Point mutations in a nanobody against a bacterial DUF433 domain-containing protein

Target sequence: MTHFNMNDYFDFVDADDIRIKGTRVGIETVLDDYLNAMSPEQIAIRYPALTLEQVYATVTFYLRNQTQVDRYLDRWRLYSEKAWLDQRRRPSPAVRRLQELKRRRSPGVTA

Starting nanobody (VHH) sequence: QLQLVESGGGLVQAGGSMRLSCAASGFLADYFVGWHRQAPGKQRELVAKIFVVLTSYDDSVKGRFTISRDNTKNTVYLQMNSLKVEDTAVYYCAATFHFRGRGKDYWGQGTQVTVSS

Predicted starting complex, target first:
Amino acid sequence: MTHFNMNDYFDFVDADDIRIKGTRVGIETVLDDYLNAMSPEQIAIRYPALTLEQVYATVTFYLRNQTQVDRYLDRWRLYSEKAWLDQRRRPSPAVRRLQELKRRRSPGVTA
Amino acid sequence: QLQLVESGGGLVQAGGSMRLSCAASGFLADYFVGWHRQAPGKQRELVAKIFVVLTSYDDSVKGRFTISRDNTKNTVYLQMNSLKVEDTAVYYCAATFHFRGRGKDYWGQGTQVTVSS
């Protein structure tokens, strides 16, 4: 019997890089696209080396561990400081979509 | 400043087991935490690393060593089984924190592990 395990989807490469297992694609590549409103299906089309399962696993890892993974993503955000500051002033389209979905399901929730 | 203190080292016979602990002065959940080791006259090498639930191991220790953590105690562990003489080294705990593209590294002072034949 095989348990689902996030370690089945990712490798550490070098010191601090997390890549999708069996590929040369870093999780930051997938997550940058996701945070810019690209759906998992669109991402899988864009990167033929990835399966849809791998893309969803990456998004799931992010969504379950947003604080930790956002800090991990900060290492690449330095090279695009203007874009990073703009994102902080307003949520990305993906974040807005998720916030809107939660609001529709729980319209009485404040803050 | 995050402070790391390793413990659990000592003398053990080949084939034996030992658990190292890395206690932190602060919350470790956001950090990449790794165990490194340095034998006399050799370069320090990464042995095991953990980030959230993701783990990785050097090939020389796969299947024998297990890295784990207890966030309620701000502690990371290295369970070492089937120890070999070549595992003799000073073992260091290191934590890396990324902020605005910069990584900050924190190191403990190390704990000696000696495996006798």
């Amino acid at each position: 019997m095989t348990h689902f395990n996030m370690n089945d989807y990712f490798d550490f490469v070098d010191a601090d890089d997390i890549r999708i297992k069996g590929t040369r694609v870093g999780i930051e590549t997938v997550l940058d696209d996701y945070l810019n409103a690209m759906s998992p299906e669109q991402i899988a089309i864009r990167y033929p080396a990835l399966t849809l399962e791998q893309v969803y696993a990456t998004v799931t890892f992010y969504l379950r561990n947003q604080t930790q993974v956002d800090r991990y993503l900060d290492r690449w955000r330095l090279y695009s400081e203007k874009a990073w500051l703009d994102q902080r002033r307003r949520p990305s389209p993906a974040v807005r979509r998720l916030q809107e979905l939660k609001r529709r399901r729980s319209p009485g929730v404040t803050a | 400043q995050l402070q790391l203190v390793e413990s659990g080292g000592g003398l053990v016979q080949a084939g034996g087991s030992m658990r190292l602990s890395c206690a932190a002065s602060g919350f470790l959940a956001d950090y990449f935490v790794g165990w490194h080791r340095q034998a006399p006259g050799k370069q320090r090498e990464l042995v095991a690393k953990i980030f959230v639930v993701l783990t990785s191991y050097d090939d020389s220790v796969k299947g024998r060593f297990t890295i784990s953590r207890d966030n309620t105690k701000n502690t990371v562990y290295l369970q070492m089984n089937s120890l070999k003489v070549e595992d003799t080294a000073v073992y260091y705990c290191a934590a890396t924190f990324h902020f605005r593209g910069r990584g900050k590294d924190y190191w403990g002072q190390g704990t000696q592990v000696t495996v006798s034949s």

The site on the DUF433 protein combined a hydrophobic patch with charged edges. Nanobody Phe32 in CDR1 and Phe51 and Leu54 in CDR2 covered the patch around target Phe12, Ile18, Phe61 and Tyr72. Nanobody Asp30 and Lys49 formed salt bridges with target Arg71 and Asp16, respectively, while CDR3 lay near target Arg75. Residues are numbered sequentially along each chain, not by an antibody convention.

All structures and outcomes here came from computation, and none from measurement. Each mutant was compared with the parent sequence, meaning the best design up to that point.

1. K104Y, in CDR3, left predicted binding about the same. Lys104 had no steady contact with the target, whereas the tyrosine rested against target Ala15. The pose shifted, nanobody Arg102 gained a salt bridge to target Asp14, and nanobody Lys49 moved its hydrogen bond from the backbone of target Ala15 to that of Asp14. These exchanges brought no net benefit, and the mutation was not kept.

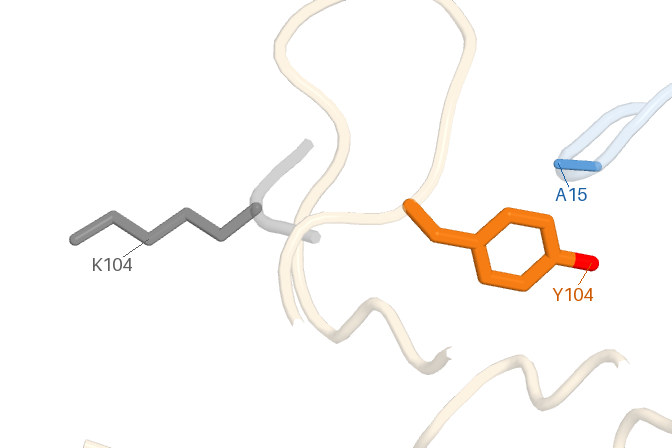
K104Y near target Ala15, with the old binder overlaid on the new pose, the old side chain in gray, the new one in orange and target residues in blue. These views use one predicted model apiece and draw its polar contacts as dashes; the text goes by what most predictions agree on, which may be fewer bonds.

2. F32Y, in CDR1, was computed to be strongly unfavorable. Phe32 had packed against target Phe12, Asp16, Ile18 and Tyr72, but the mutant could not be placed on the target with confidence. One possible reason is that this largely nonpolar spot offered the added hydroxyl neither room nor a suitable partner. Phenylalanine stayed.

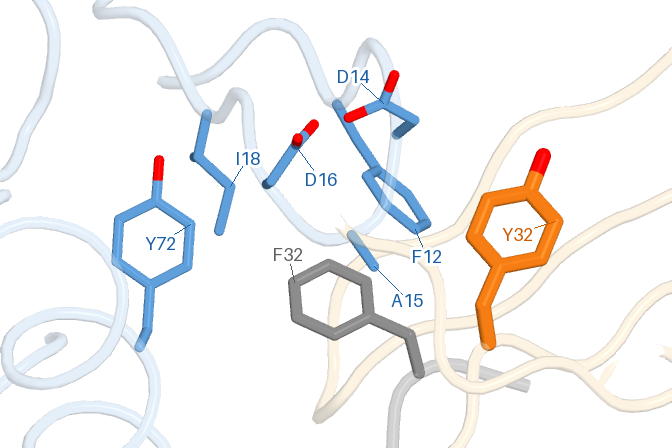
F32Y with target Phe12, Asp16, Ile18 and Tyr72.

3. The CDR3 mutant H98G was predicted to bind far better and became the parent sequence. His98 had hydrogen-bonded to target Asp16 and packed against both it and Arg75. In a shifted pose, the backbones of nanobody Gly98 and Asp30 hydrogen-bonded to target Arg75, and nanobody Val53 traded its hydrogen bond to target Asn7 for packing on target Phe61. Glycine takes little space and allows unusual backbone angles, which may have let the loop settle more comfortably.

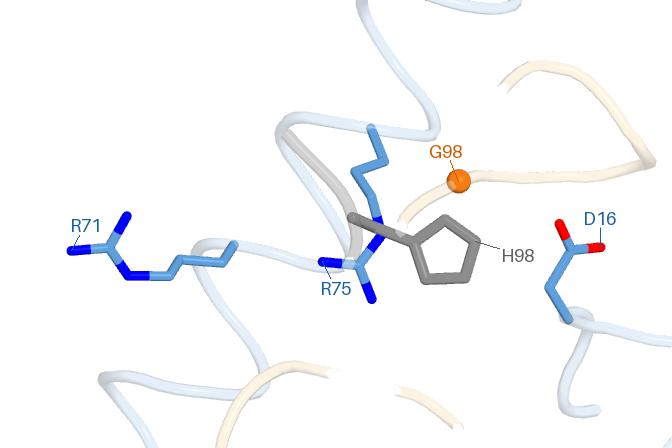
H98G with target Asp16, Arg71 and Arg75.

4. T55S, in CDR2, was computed to be neutral and was not adopted. Serine preserved both the backbone and the side-chain hydrogen bonding of Thr55 to target Asn7. Both residues carry a hydroxyl, so the result suggests that threonine's extra methyl group contributed little.

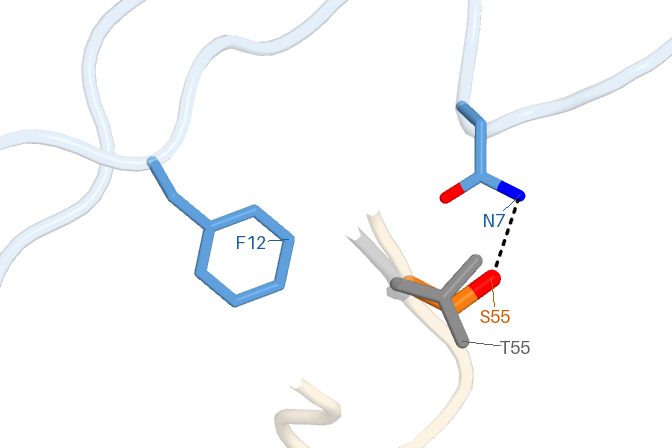
T55S with target Asn7 and Phe12.

5. K49V, in CDR2, was expected to enhance affinity. Lys49 had packed on target Phe12 and hydrogen-bonded to the backbone of target Asp14 and Ala15. Valine gave up those bonds and lay against Phe12 and Ala15, while nanobody Leu54 and Arg100 gained packing on target Asn7 and Asp17, respectively. A compact nonpolar group may cover this surface without the cost of stripping water from a charge. The parent sequence now carried K49V/H98G.

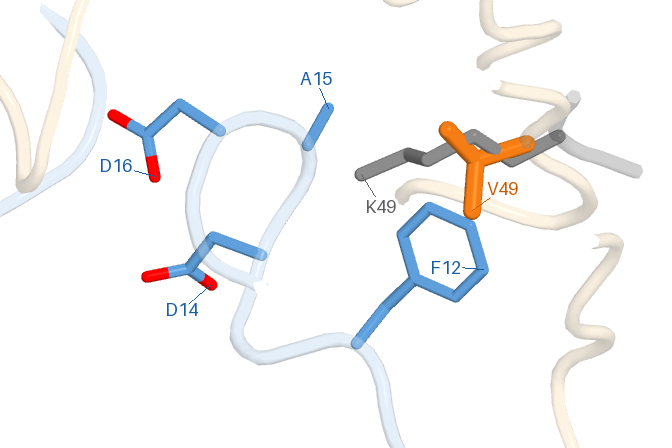
K49V with target Phe12, Asp14, Ala15 and Asp16.

6. On the K49V/H98G background, K104Y gave a far poorer predicted binder and was discarded. Tyrosine again reached target Ala15, where lysine had made no lasting contact. This time nanobody Val49 lost its own packing on that alanine, and nanobody Gly98 lost its hydrogen bond to target Arg75. The new contact seems to have come at the expense of more useful ones.

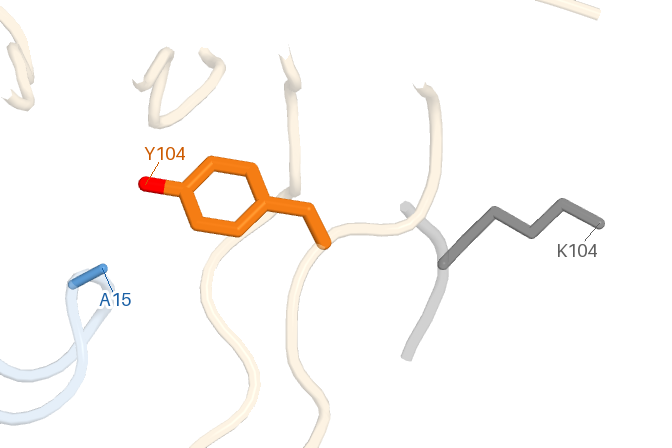
K104Y near target Ala15, with the old binder superimposed on the new pose.

7. L54Q, in CDR2, was expected to reduce affinity sharply. Leu54 had sat among target Met6, Asn7, Phe10, Phe12, Ile18 and Phe61. Glutamine kept all of these neighbors except Met6 and even hydrogen-bonded to the backbone of target Phe10. That bond probably could not repay the cost of burying a polar amide among hydrophobic side chains, and leucine was retained.

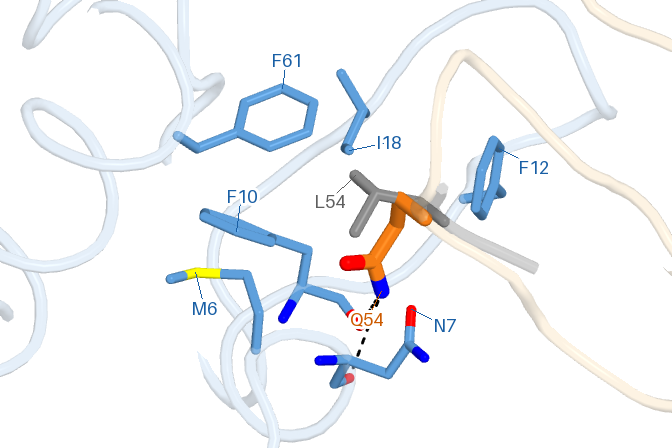
L54Q with target Met6, Asn7, Phe10, Phe12, Ile18 and Phe61.

8. The CDR3 mutation T96Y made little difference to predicted binding. Thr96 had only grazed target Ala15 and Asp16, and tyrosine packed more fully on the alanine. Elsewhere, nanobody Arg102 gained contact with target Ala83 while nanobody Phe99 lost contact with target Arg75. Gains and losses may have canceled, and the parent sequence stood.

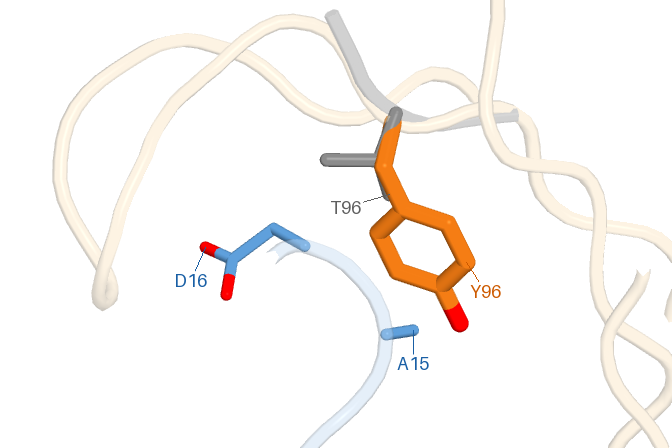
T96Y with target Ala15 and Asp16.

9. G103M, also in CDR3, was expected to hurt binding badly. Gly103 had lightly brushed target Tyr79, and methionine found no stable partner. Nanobody Gly98 lost its hydrogen bond to target Arg75, and nanobody Phe99 and Leu54 came away from target Glu28 and Asn7, respectively. These scattered losses suggest that the glycine, which was kept, supported the loop's shape.

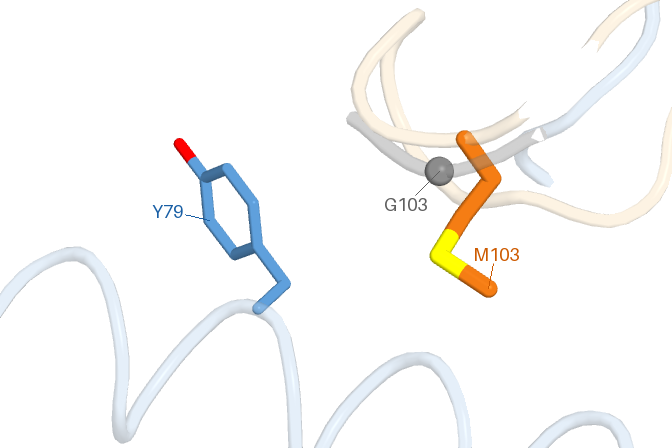
G103M with target Tyr79.

10. The CDR3 mutant R102K was predicted to bind about as well as the parent sequence and was not carried forward. Lysine kept the packing on target Tyr79 but lacked arginine's salt bridge to target Asp86. It also avoided a close approach to the like charge of target Lys82, so lost attraction may have been offset by reduced repulsion.

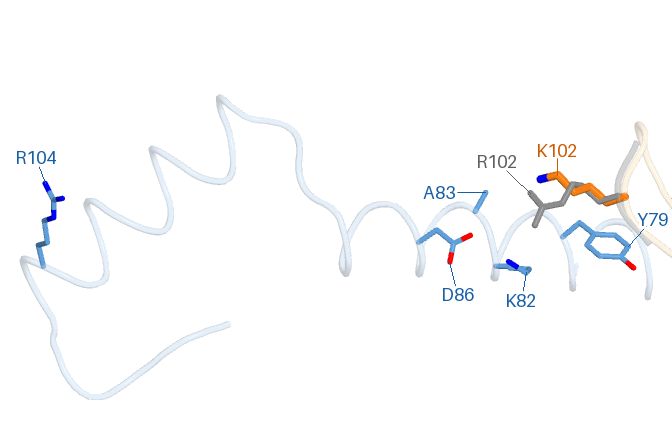
R102K with target Tyr79, Lys82, Ala83 and Asp86.

11. R100N, in CDR3, was computed to be highly unfavorable and was rejected. Arg100 had formed salt bridges with target Asp17 and Glu28, and its backbone had hydrogen-bonded to target Asp16. Asparagine merely skimmed target Tyr79, and the bond between nanobody Gly98 and target Arg75 also disappeared. A long, positive side chain appears to suit this acidic spot, even with target Arg19 close by.

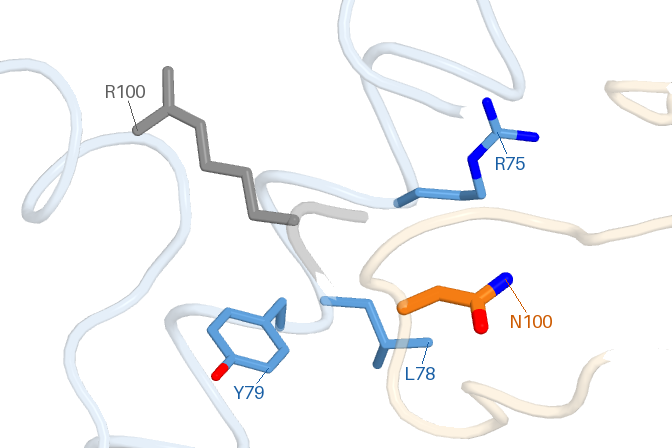
R100N with target Arg75, Leu78 and Tyr79, with the old binder overlaid on the new pose.

12. With T96S, predicted affinity was essentially unchanged, and threonine remained. Both residues made only glancing contact with target Ala15 and Asp16. Together with the tyrosine mutant, this suggests that side-chain size mattered little at this CDR3 position.

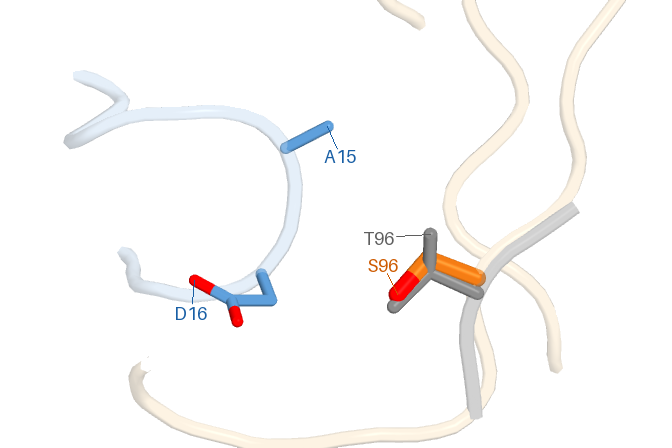
T96S with target Ala15 and Asp16.

13. F97E, in CDR3, was expected neither to help nor to hurt. Phe97 had packed against target Arg75, which glutamate hardly touched, and nanobody Arg102 picked up target Ala83. No salt bridge formed between the new carboxylate and target Arg75, despite their opposite charges. The aromatic contact seemed dispensable, although the parent sequence kept it.

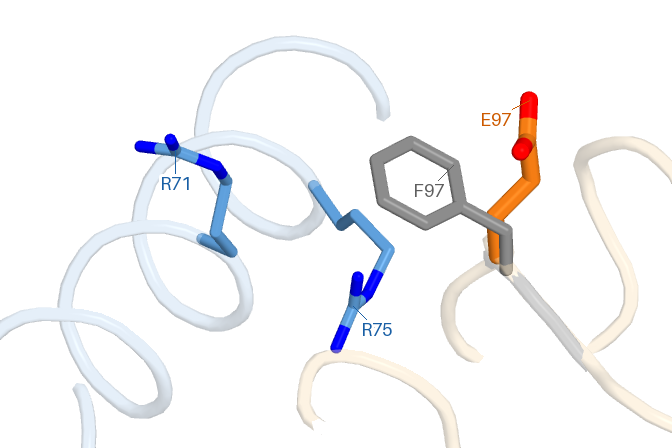
F97E with target Arg71 and Arg75.

14. F51W, in CDR2, produced a better predicted binder. Like phenylalanine, tryptophan packed on target Phe12, Ile18, Phe61 and Tyr72, but it reached target Ile27 and Val69 in place of Gln68. The larger ring system probably filled the hydrophobic patch more completely, outweighing a lost hydrogen bond between the backbone of nanobody Asp30 and target Arg75. K49V/F51W/H98G became the parent sequence.

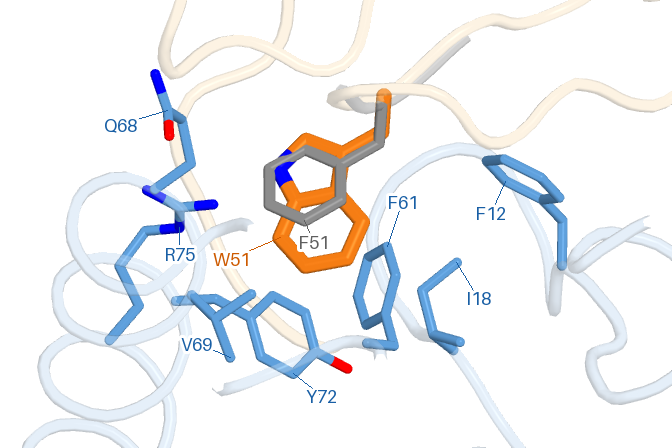
F51W with target Phe12, Ile18, Phe61, Gln68, Val69 and Tyr72.

15. Added to K49V/F51W/H98G, K104Y was computed to be unfavorable and was dropped. Unlike lysine, tyrosine once more settled on target Ala15. A backbone hydrogen bond to target Arg75 passed from nanobody Gly98 to Phe97, and nanobody Phe99 and Arg100 lost packing on target Glu28 and Tyr79, respectively. Accommodating the ring apparently disturbed the rest of CDR3.

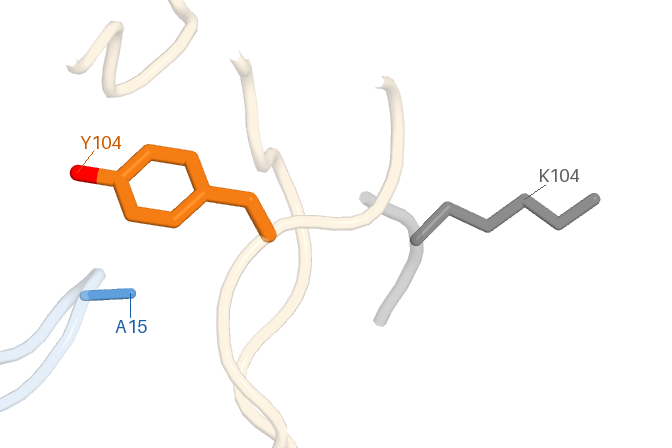
K104Y beside target Ala15, with the old binder aligned to the new pose.

16. The W51L mutant was predicted to bind far worse and was set aside. Where Trp51 had packed broadly across the hydrophobic patch, leucine only brushed target Ala15, Ile18, Gln68 and Tyr72. The pose shifted, and nanobody Phe32 left target Phe12 and Asp16 for target Arg71 and Arg75. Leucine was probably too small to hold the nanobody in place here.

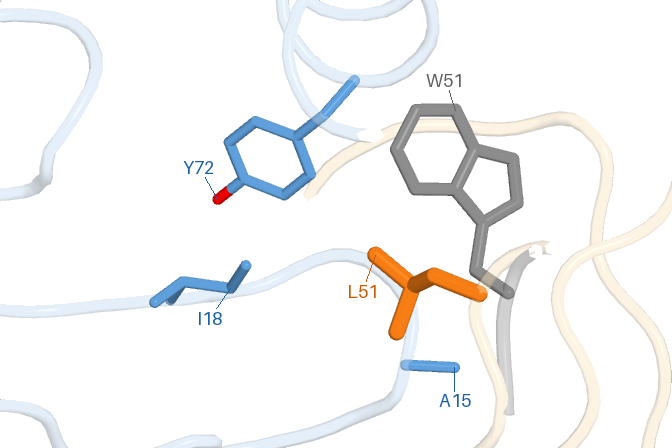
W51L with target Ala15, Ile18 and Tyr72, with the old binder overlaid on the new pose.

17. W51I was expected to reduce affinity greatly, so tryptophan stayed. Isoleucine packed on target Phe12, Asp16, Ile18 and Tyr72 but missed Ile27, Phe61 and Val69, and nanobody Phe32 again lost target Phe12. With tryptophan ahead of phenylalanine and both aliphatic residues far behind tryptophan, this position seemed to call for a large aromatic surface as well as hydrophobicity.

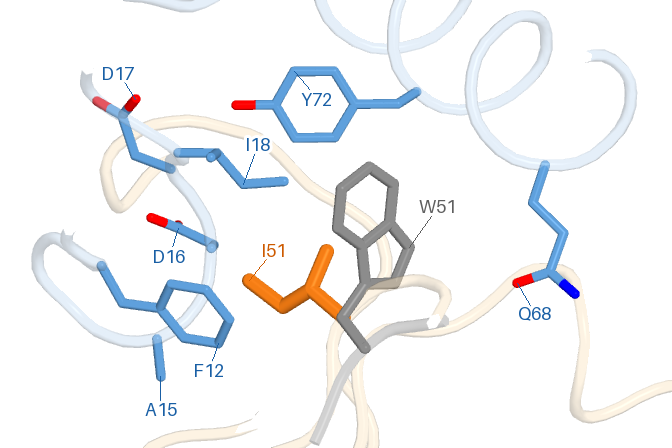
W51I with target Phe12, Asp16, Ile18 and Tyr72.

18. A29L, in CDR1, had no appreciable effect on computed binding and was not retained. Leucine turned alanine's faint contact with target Gln68 into real packing. Covering a polar side chain, presumably at the rim of the site, may have offered little hydrophobic benefit.

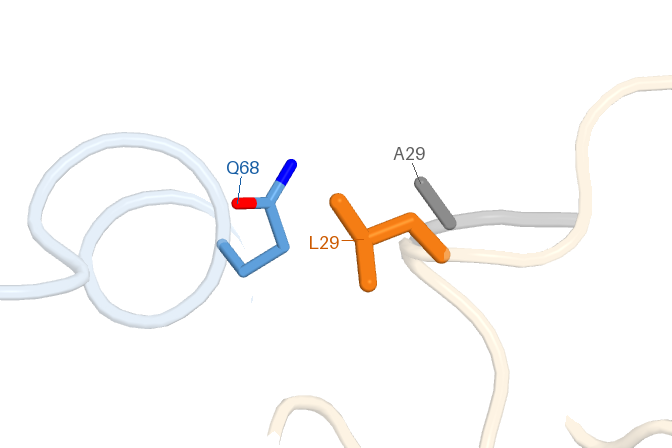
A29L with target Gln68.

19. V49F, in CDR2, gave a poorer predicted binder, and valine was kept. Phenylalanine touched the same target residues, Phe12 and Ala15. Nanobody Arg100 gained a backbone-to-backbone hydrogen bond with target Asp16, but nanobody Leu54, Arg100 and Arg102 lost packing on target Ile18, Tyr79 and Lys82, respectively. The extra bulk may have nudged other parts of the interface out of position.

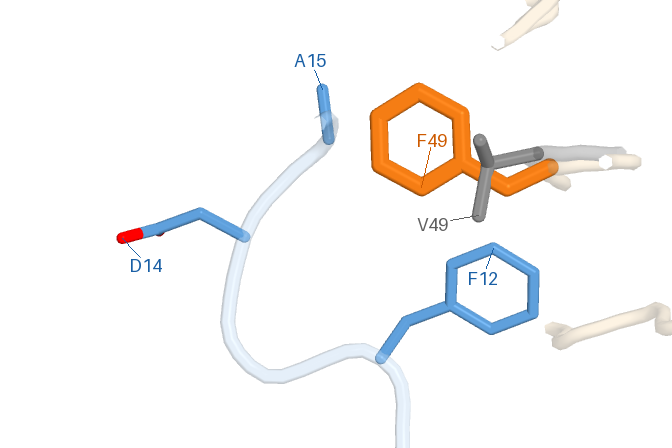
V49F with target Phe12, Asp14 and Ala15.

The best design overall was K49V/F51W/H98G. Its interface was modelled with confidence, and it was predicted to bind far better than the starting nanobody.

Final sequence: QLQLVESGGGLVQAGGSMRLSCAASGFLADYFVGWHRQAPGKQRELVAVIWVVLTSYDDSVKGRFTISRDNTKNTVYLQMNSLKVEDTAVYYCAATFGFRGRGKDYWGQGTQVTVSS

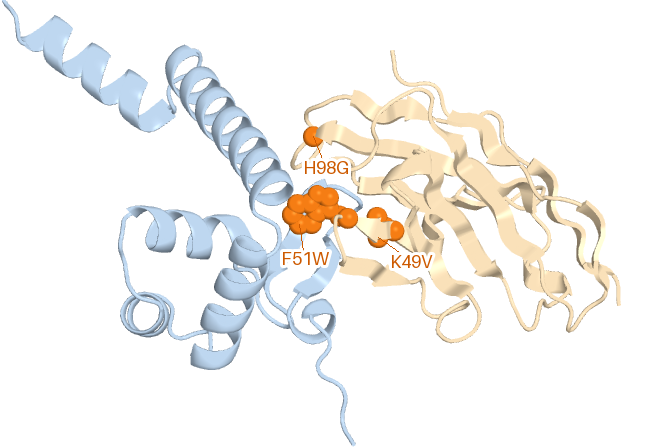
The whole final complex, with the target in pale blue, the nanobody in pale orange and the K49V/F51W/H98G positions as orange spheres.

Against this target, the predictions favored a closely fitted nonpolar core over target Phe12, Ile18, Phe61 and Tyr72. On the nanobody, that meant a large aromatic at 51, preferably tryptophan, with phenylalanine at 32, leucine at 54 and a compact valine at 49. In CDR3, they favored arginine at 100 to pair with target Asp17 and Glu28, and glycines at 98 and 103, probably to let the loop lie against target Arg75. Nanobody Phe99 also packed widely, including on target Tyr72, Trp76 and Tyr79, but was never varied.

The predictions argued against added polarity at nanobody positions 32 and 54, smaller aliphatic residues at 51, a bulky ring at 49, a short neutral residue at 100, and tyrosine at 104 once Val49 and Gly98 were present. Positions 29, 55, 96, 97 and 102 tolerated the mutations tried without predicted gain, even where a new contact formed.